Our starting design is a nanobody set against a transcriptional regulator of the polyamine metabolism genes from Enterobacterales, possibly just one domain of it. Every structure and binding effect here is computed, not measured.

The target: MSDEGLAPGKRLSEIRQQQGLSQRRAAELSGLTHSAISTIEQDKVSPAISTLQKLLKVYGLSLSEFFSEPENLMSRRSSLIRTT

The starting nanobody: QVQLVESGGGSVQAGGSLRLSCAASGYTSSIRRIGWFRQAPGKEREGVAALMTRNGVPYYADSVKGRFTVSLDNAKNTVYLQMNSLKPEDTALYYCAATNRKLGIILSPDGYNYWGQGTQVTVSA

Here is the predicted structure of the unmutated complex.
Amino acid sequence: MSDEGLAPGKRLSEIRQQQGLSQRRAAELSGLTHSAISTIEQDKVSPAISTLQKLLKVYGLSLSEFFSEPENLMSRRSSLIRTT
Amino acid sequence: QVQLVESGGGSVQAGGSLRLSCAASGYTSSIRRIGWFRQAPGKEREGVAALMTRNGVPYYADSVKGRFTVSLDNAKNTVYLQMNSLKPEDTALYYCAATNRKLGIILSPDGYNYWGQGTQVTVSA
């Protein structure tokens, strides 16, 4: 099945922006390069699990929070729309 | 309910240091972020430094980066702000703030729902 509608890079970018962090700041805090963050957010590469953990640590999220249910990171209204 | 009590404010000459403390009590296990904000007379309250409580990752405003250090003592439920190389423009009422929210702009006061009463820091030229 195609993943064309959702990519982890876009979600990572949205979370970073919700936290109020620039790509440069996120790079400094995570120990990644600015270029690596940009490349990951554009979905040009799939990050290793360890790289994803570094980013999520900077954003204050666990892997389970990031993957388990999109509703936990999005508004409850979006979830209700889907279920009706 | 979370209660926050700041201490350690005072007067110091430019170039000096102070350490602020913020003791948290109540439902502290729900806190996801805790940090320091300040308000000078006639200015809006602004973020200074914050921590993610679960992993200790710190965040700093550009104006204090390299001079201030935020840290957390989990055993005492106390967050500290070490302020070095103080400048007159650091003069303000300093607040401790906390939230149980996962997301929101980390150094924006709008993201925090528990607040202390503040401790005054005055830096003389």
């Amino acid at each position: 099945m195609s993943d064309e509608g959702l990519a982890p890079g876009k979600r990572l970018s949205e979370i970073r922006q919700q936290q109020g962090l620039s790509q440069r700041r996120a790079a400094e805090l995570s120990g990644l390069t600015h270029s690596a963050i940009s490349t990951i957010e554009q979905d040009k590469v799939s990050p290793a699990i360890s790289t994803l953990q570094k980013l999520l640590k900077v954003y204050g999220l666990s892997l389970s929070e990031f993957f388990s249910e999109p509703e936990n990171l999005m508004s409850r209204r979006s979830s209700l729309i889907r279920t009706t | 309910q979370v209660q926050l009590v700041e201490s350690g404010g005072g007067s110091v000459q430019a170039g000096g240091s102070l350490r602020l403390s913020c003791a948290a009590s109540g439902y502290t296990s729900s806190i996801r972020r805790i940090g320091w904000f300040r308000q000078a007379p006639g200015k809006e309250r602004e973020g200074v430094a914050a921590l993610m409580t679960r992993n200790g990752v710190p965040y700093y405003a550009d104006s204090v980066k390299g001079r201030f250090t935020v840290s957390l003592d989990n055993a005492k439920n106390t967050v500290y702000l070490q302020m070095n190389s103080l400048k007159p423009e650091d003069t303000a009422l300093y607040y401790c703030a906390a939230t149980n929210r996962k997301l929101g702009i980390i150094l924006s006061p709008d993201g925090y729902n528990y607040w202390g009463q503040g401790t005054q820091v005055t830096v003389s030229a």

Numbering runs sequentially along each chain and follows no antibody scheme. The binder's CDR3 lies along the target's Gln18, Gln19 and Gly20, held by backbone hydrogen bonds, and also touches Leu61. CDR2 covers the target's Lys57, Val58 and Gly60 and reaches Leu21 and Leu29. Arg32, Arg54 and Lys102 of the binder converge on the target's Glu65, while framework residues Asp62 and Lys65 pair with the target's Arg25 and Glu28. We compare each mutant with the baseline, the best design so far.

We begin with K102W in CDR3. The binder's Lys102 packs against the target's Leu61 and Glu65, forms a salt bridge with Glu65, and hydrogen-bonds to Gln19 through its backbone. The prediction is that K102W may render the binder far less potent at binding the target. No reliable pose emerges, perhaps because a rigid, neutral ring cannot replace a flexible cation beside a glutamate.

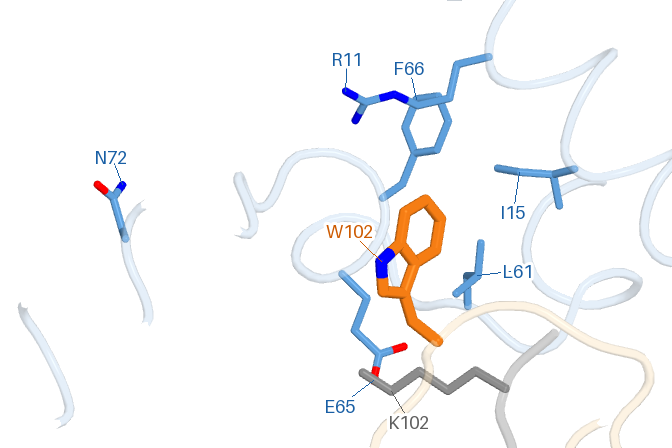
K102W near the target's Leu61 and Glu65, with the old side chain gray, the new one orange and target residues blue. Only one of the repeated predictions is pictured each time, with dashes for its possible hydrogen bonds; a bond that most other predictions lack is treated as absent in the text.

N55G alters a CDR2 asparagine that rests against the target's Lys57 and hydrogen-bonds to its backbone. Once it is introduced, the nanobody becomes a weaker binder in the model. Glycine only grazes Lys57. The binder's Val57 and Tyr59 gain packing against the target's Val58, and its Ile106 against Leu21, but apparently not enough to repay the lost hydrogen bond.

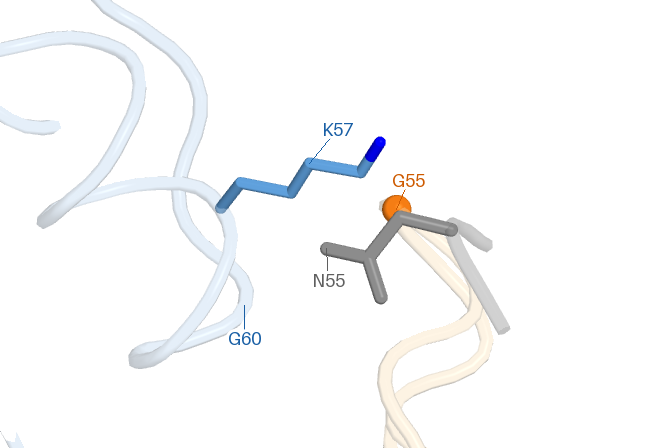
N55G beside the target's Lys57 and Gly60.

P58T replaces a CDR2 proline that just brushes the target's Leu29. Its predicted effect on binding is positive, and it joins the baseline. Threonine makes equally little contact, so the interface offers no explanation. Freeing the backbone from the proline ring might help the neighboring residues settle.

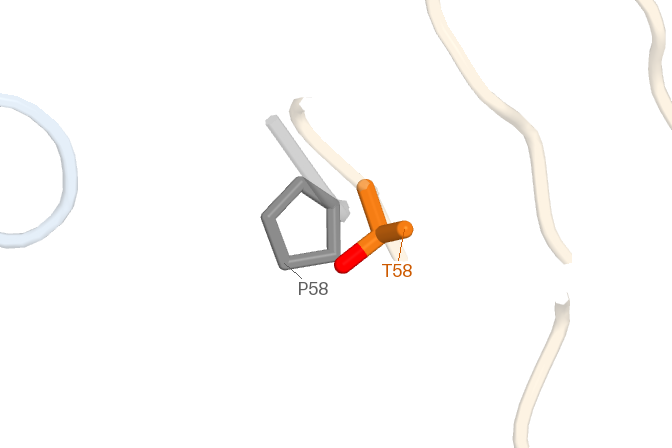
P58T, with no target residue close enough to be drawn.

R32L takes us to CDR1, where the binder's Arg32 hydrogen-bonds to the backbone of the target's Gly60 and forms a salt bridge with Glu65. The forecast for R32L is strongly unfavorable. The binder cannot be placed with confidence, plausibly because a hydrocarbon side chain supplies neither interaction.

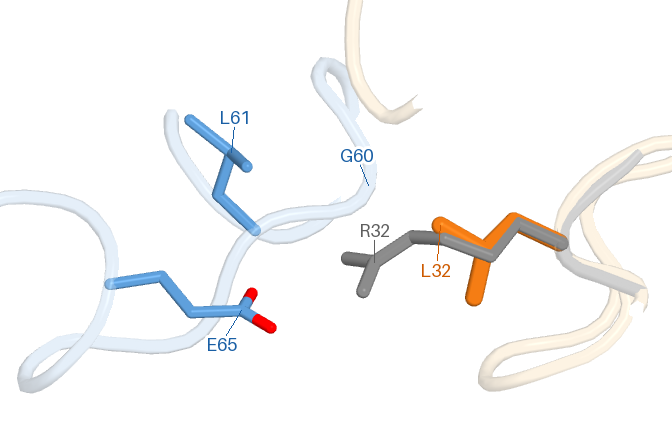
R32L laid onto the earlier design's pose, near the target's Gly60, Leu61 and Glu65.

G104I adds a branched side chain in CDR3, where the glycine backbone hydrogen-bonds to the target's Gln19. Relative to the baseline, it is predicted to make the binder much less potent. The pose becomes uncertain. The chains probably approach too closely here to leave room for isoleucine.

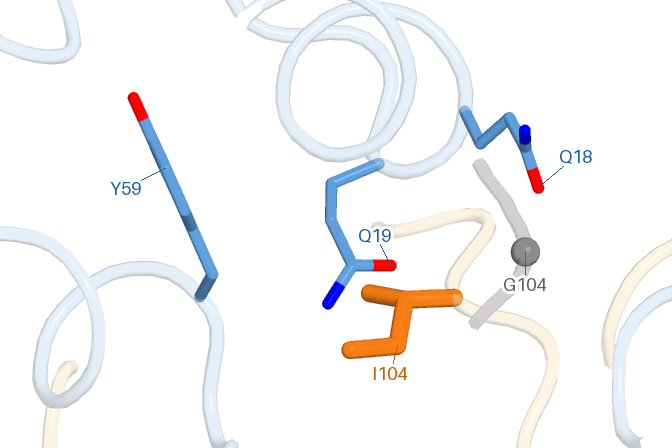
G104I laid onto the earlier design's pose, near the target's Gln18, Gln19 and Tyr59.

I106T changes a CDR3 isoleucine that packs against the target's Gln19 and Leu21 and shares a backbone hydrogen bond with Gln19. With it in place, we expect a far weaker binder. No dependable arrangement is found. Threonine keeps the branching but is smaller and polar, so it likely covers this patch poorly.

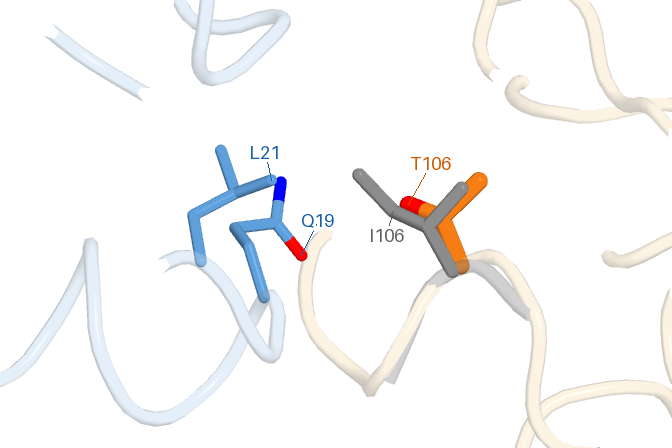
I106T laid onto the earlier design's pose, beside the target's Gln19 and Leu21.

K102Y returns to the binder's Lys102, which in this baseline lies against the target's Leu61 and Glu65 and keeps its backbone bond to Gln19, though without the salt bridge. The computed effect on binding is sharply negative, and the placement is unreliable. As with tryptophan, the lysine's slender shape may be missed as much as its charge.

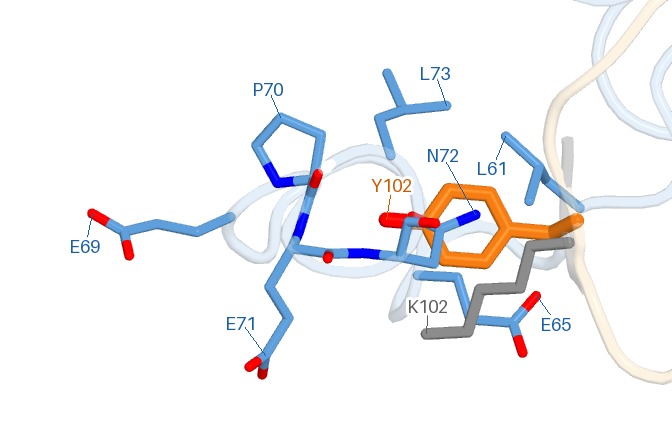
K102Y laid onto the earlier design's pose, with target residues including Leu61, Glu65 and Glu69.

R32F puts an aromatic ring where the binder's arginine links the target's Gly60 backbone and Glu65. The prediction comes out heavily unfavorable, with no convincing pose. Phenylalanine is flat, like the tip of arginine, but lacks the charge and hydrogen-bond donors that this site seems to need.

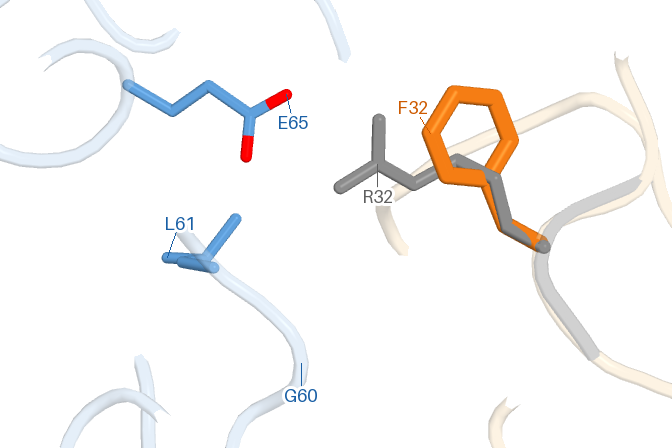
R32F laid onto the earlier design's pose, near the target's Gly60, Leu61 and Glu65.

Y59T shortens the binder's Tyr59 in CDR2, which packs against the target's Leu29 and hydrogen-bonds to the backbone of Val58. By the calculation, it may leave the binder far less potent. The docking is unresolved. Threonine also has a hydroxyl, but presumably cannot reach as far or cover the leucine as a ring does.

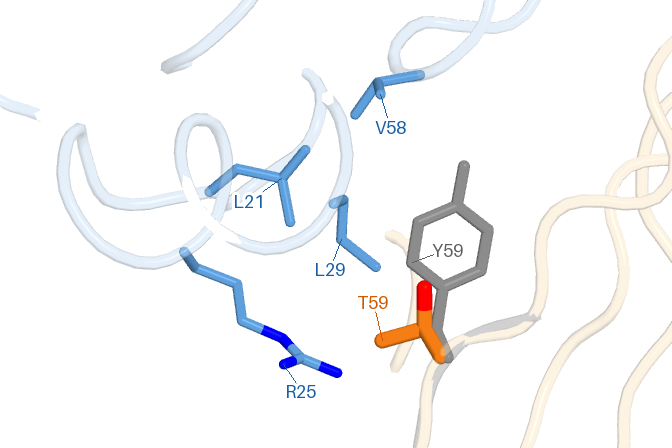
Y59T laid onto the earlier design's pose, near the target's Leu21, Arg25, Leu29 and Val58.

N55D places a negative charge where the binder's asparagine meets the target's Lys57 and bonds to its backbone. Once it is introduced, the modelled binder becomes much weaker and has no trustworthy pose. An acid beside a lysine sounds attractive, but the existing bond probably goes to a backbone carbonyl. Aspartate, like glycine, has no side-chain donor for it, and may repel that oxygen as well.

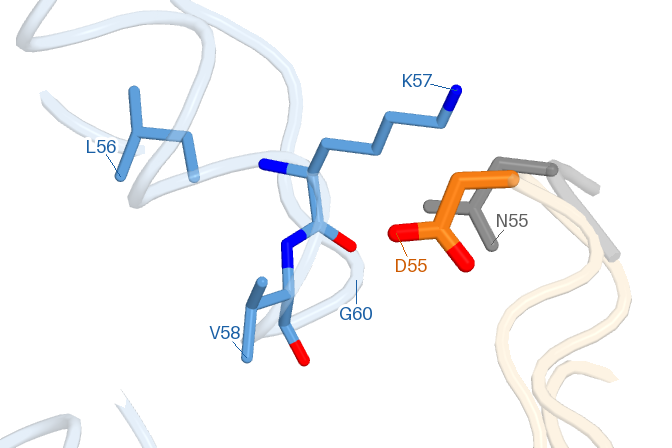
N55D laid onto the earlier design's pose, near the target's Leu56, Lys57, Val58 and Gly60.

R32W offers a larger ring in place of the arginine that binds the target's Gly60 and Glu65. Its expected effect on binding is strongly negative, and the pose is doubtful. Tryptophan can donate a hydrogen bond, yet it shares a lack of charge with leucine and phenylalanine, which points to the salt bridge as important.

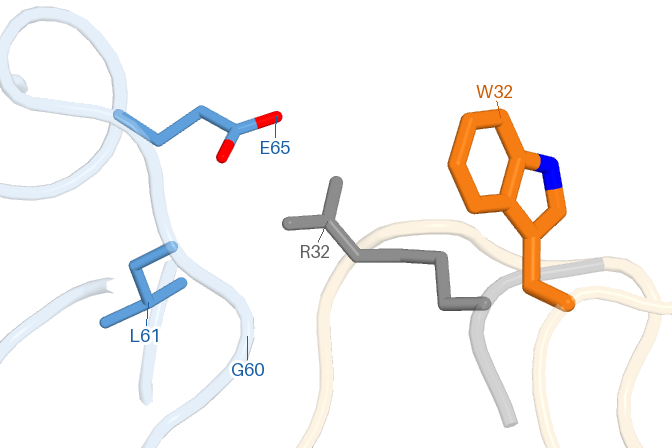
R32W near the target's Gly60, Leu61 and Glu65.

I106L moves the branch point of the side chain that rests on the target's Gln19 and Leu21. The computed verdict is very unfavorable, with no secure placement. The contacts do not explain so large a response to an isomer. Together with threonine, it suggests that both isoleucine's shape and its nonpolar bulk matter.

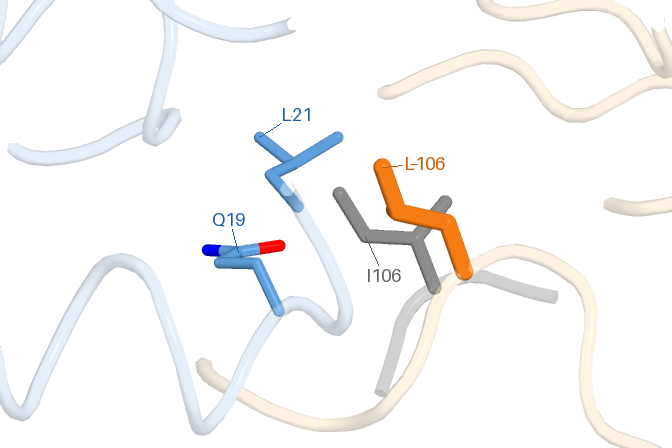
I106L beside the target's Gln19 and Leu21.

G104Y introduces a ring at the glycine whose backbone bonds to the target's Gln19. It is predicted to render the binder far less potent than the baseline. No clear binding mode appears, which fits the crowding we suspected with isoleucine.

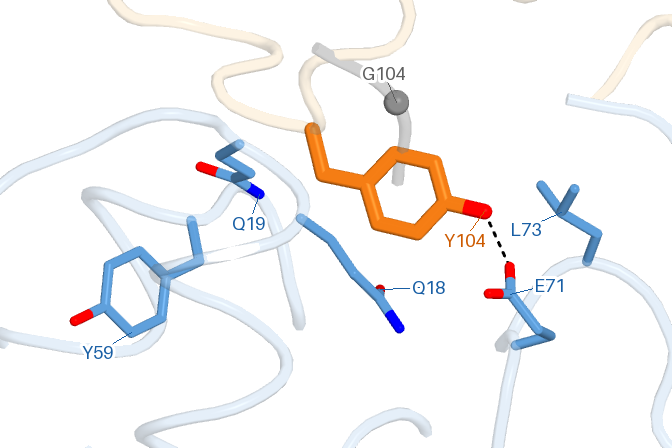
G104Y with target residues including Gln18, Gln19 and Tyr59.

G104D gives that same Gln19-bonded glycine a short, acidic side chain. With this substitution, the nanobody is expected to be a much weaker binder, and its position is uncertain. Even a small polar group seems too much, so the loop may need a backbone shape that only glycine adopts easily.

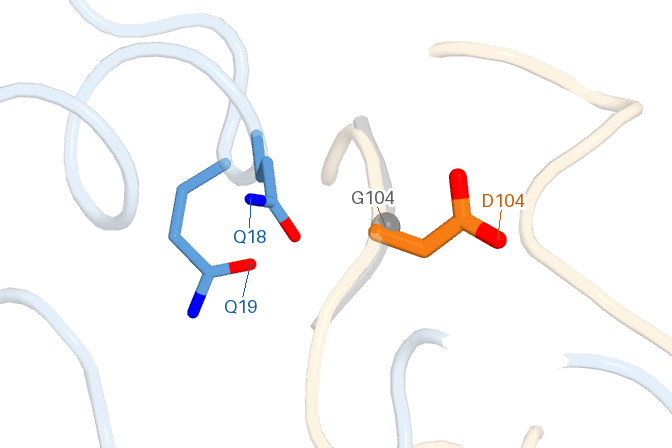
G104D laid onto the earlier design's pose, beside the target's Gln18 and Gln19.

I105R swaps a CDR3 isoleucine that packs against the target's Gly20 and makes a backbone-to-backbone hydrogen bond with Gln18. The modelled effect on binding is positive, and it joins P58T in the baseline. Arginine keeps both contacts and adds none, so the gain is not explained by them. Its long stem may cover Gly20 while its charged tip suits the solvent better.

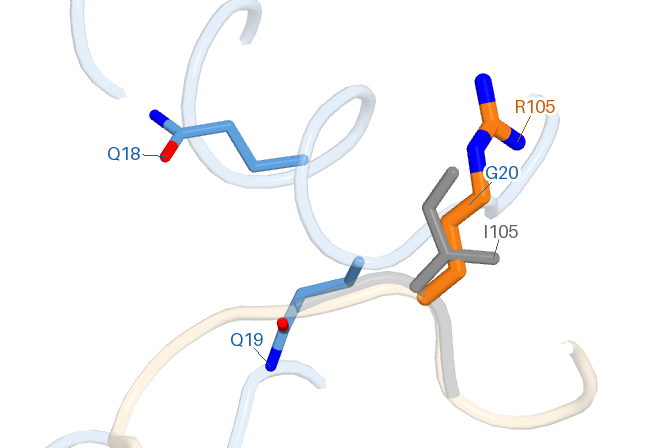
I105R beside the target's Gln18, Gln19 and Gly20.

Y59R tries arginine at the binder's tyrosine that contacts the target's Leu29 and Val58 backbone. The prediction is markedly unfavorable, and no firm pose results. Arginine has length and hydrogen-bond donors but, like threonine, probably lacks the broad nonpolar face to lay against Leu29.

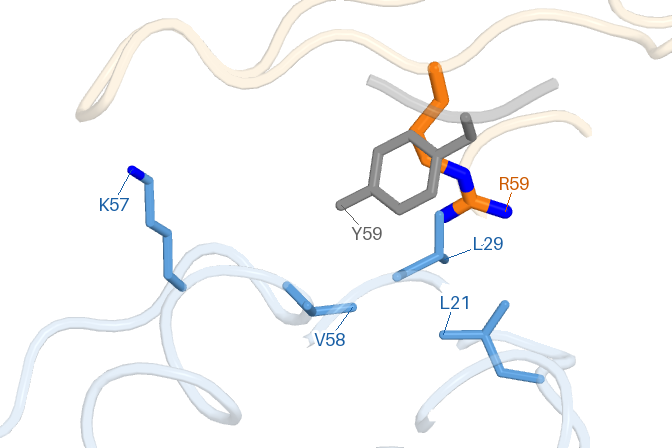
Y59R near the target's Leu21, Leu29, Lys57 and Val58.

G104K puts a long, positive side chain on the glycine that bonds to the target's Gln19. In the model, it makes the binder far less potent, without a credible pose. Branched, aromatic, acidic and basic replacements fare alike, suggesting that having a side chain at all is the problem.

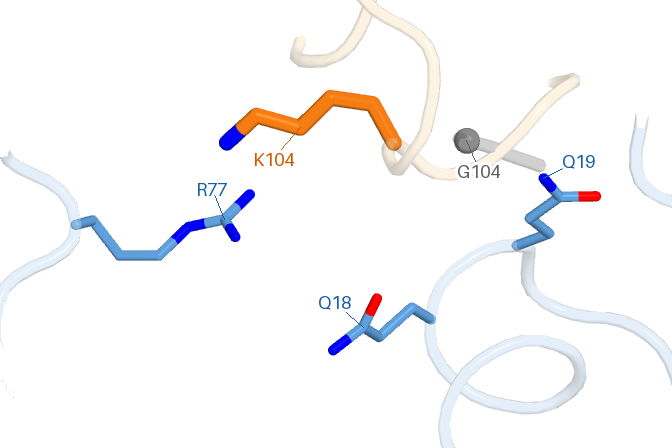
G104K near the target's Gln18, Gln19 and Arg77.

Y59A trims the tyrosine that touches the target's Leu29 and Val58 down to a methyl group. Once it is introduced, the predicted binding becomes far weaker and the placement ambiguous. Alanine presumably gives up both the packing and the hydrogen bond.

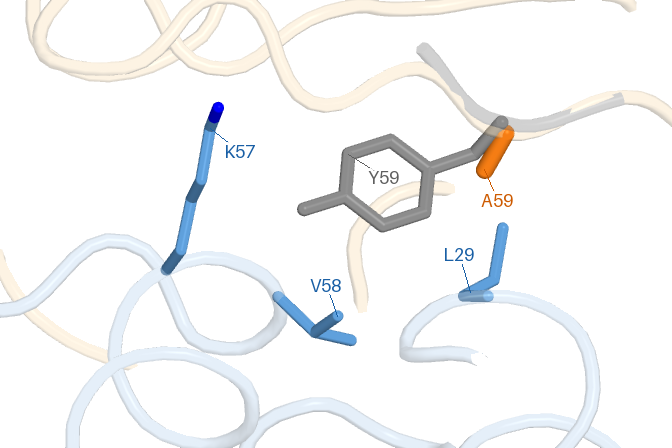
Y59A laid onto the earlier design's pose, near the target's Leu29, Lys57 and Val58.

The best design overall carries P58T/I105R. It is predicted to bind far better than the start, although its modelled interface is only moderately confident.

Its sequence: QVQLVESGGGSVQAGGSLRLSCAASGYTSSIRRIGWFRQAPGKEREGVAALMTRNGVTYYADSVKGRFTVSLDNAKNTVYLQMNSLKPEDTALYYCAATNRKLGRILSPDGYNYWGQGTQVTVSA

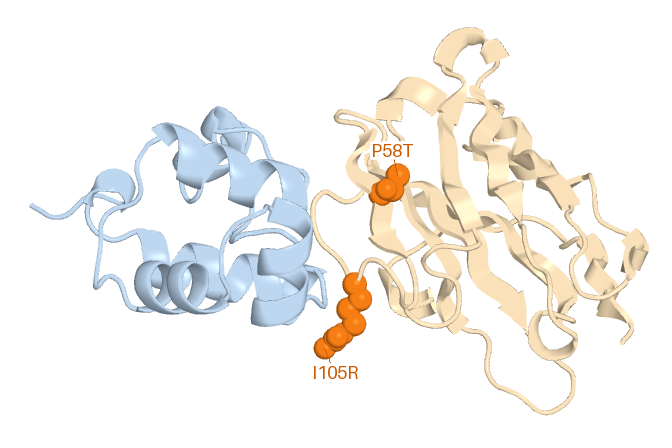
The final complex, with the target pale blue, the binder pale orange and the side chains that differ from the start as orange spheres.

So what does this target want? The predictions favor a CDR3 that lies backbone to backbone along the target's Gln18 and Gln19, with glycine at binder position 104 and isoleucine at 106 against Leu21. Near the target's Glu65, they favor arginine at 32 and a slender lysine at 102. In CDR2, they favor a neutral hydrogen-bond donor, Asn55, for the target's Lys57 backbone, and an aromatic Tyr59 to span Leu29 and Val58. The binder's Arg54, Leu103 and framework salt bridges also contribute contacts, but remain untested.

The predicted gains come from threonine at 58 and arginine at 105, where the side chain makes little specific contact. The predictions argue against a side chain at 104, rings at 32 or 102, a neutral residue at 32, an acid or glycine at 55, losing the ring at 59, and even conservative changes at 106.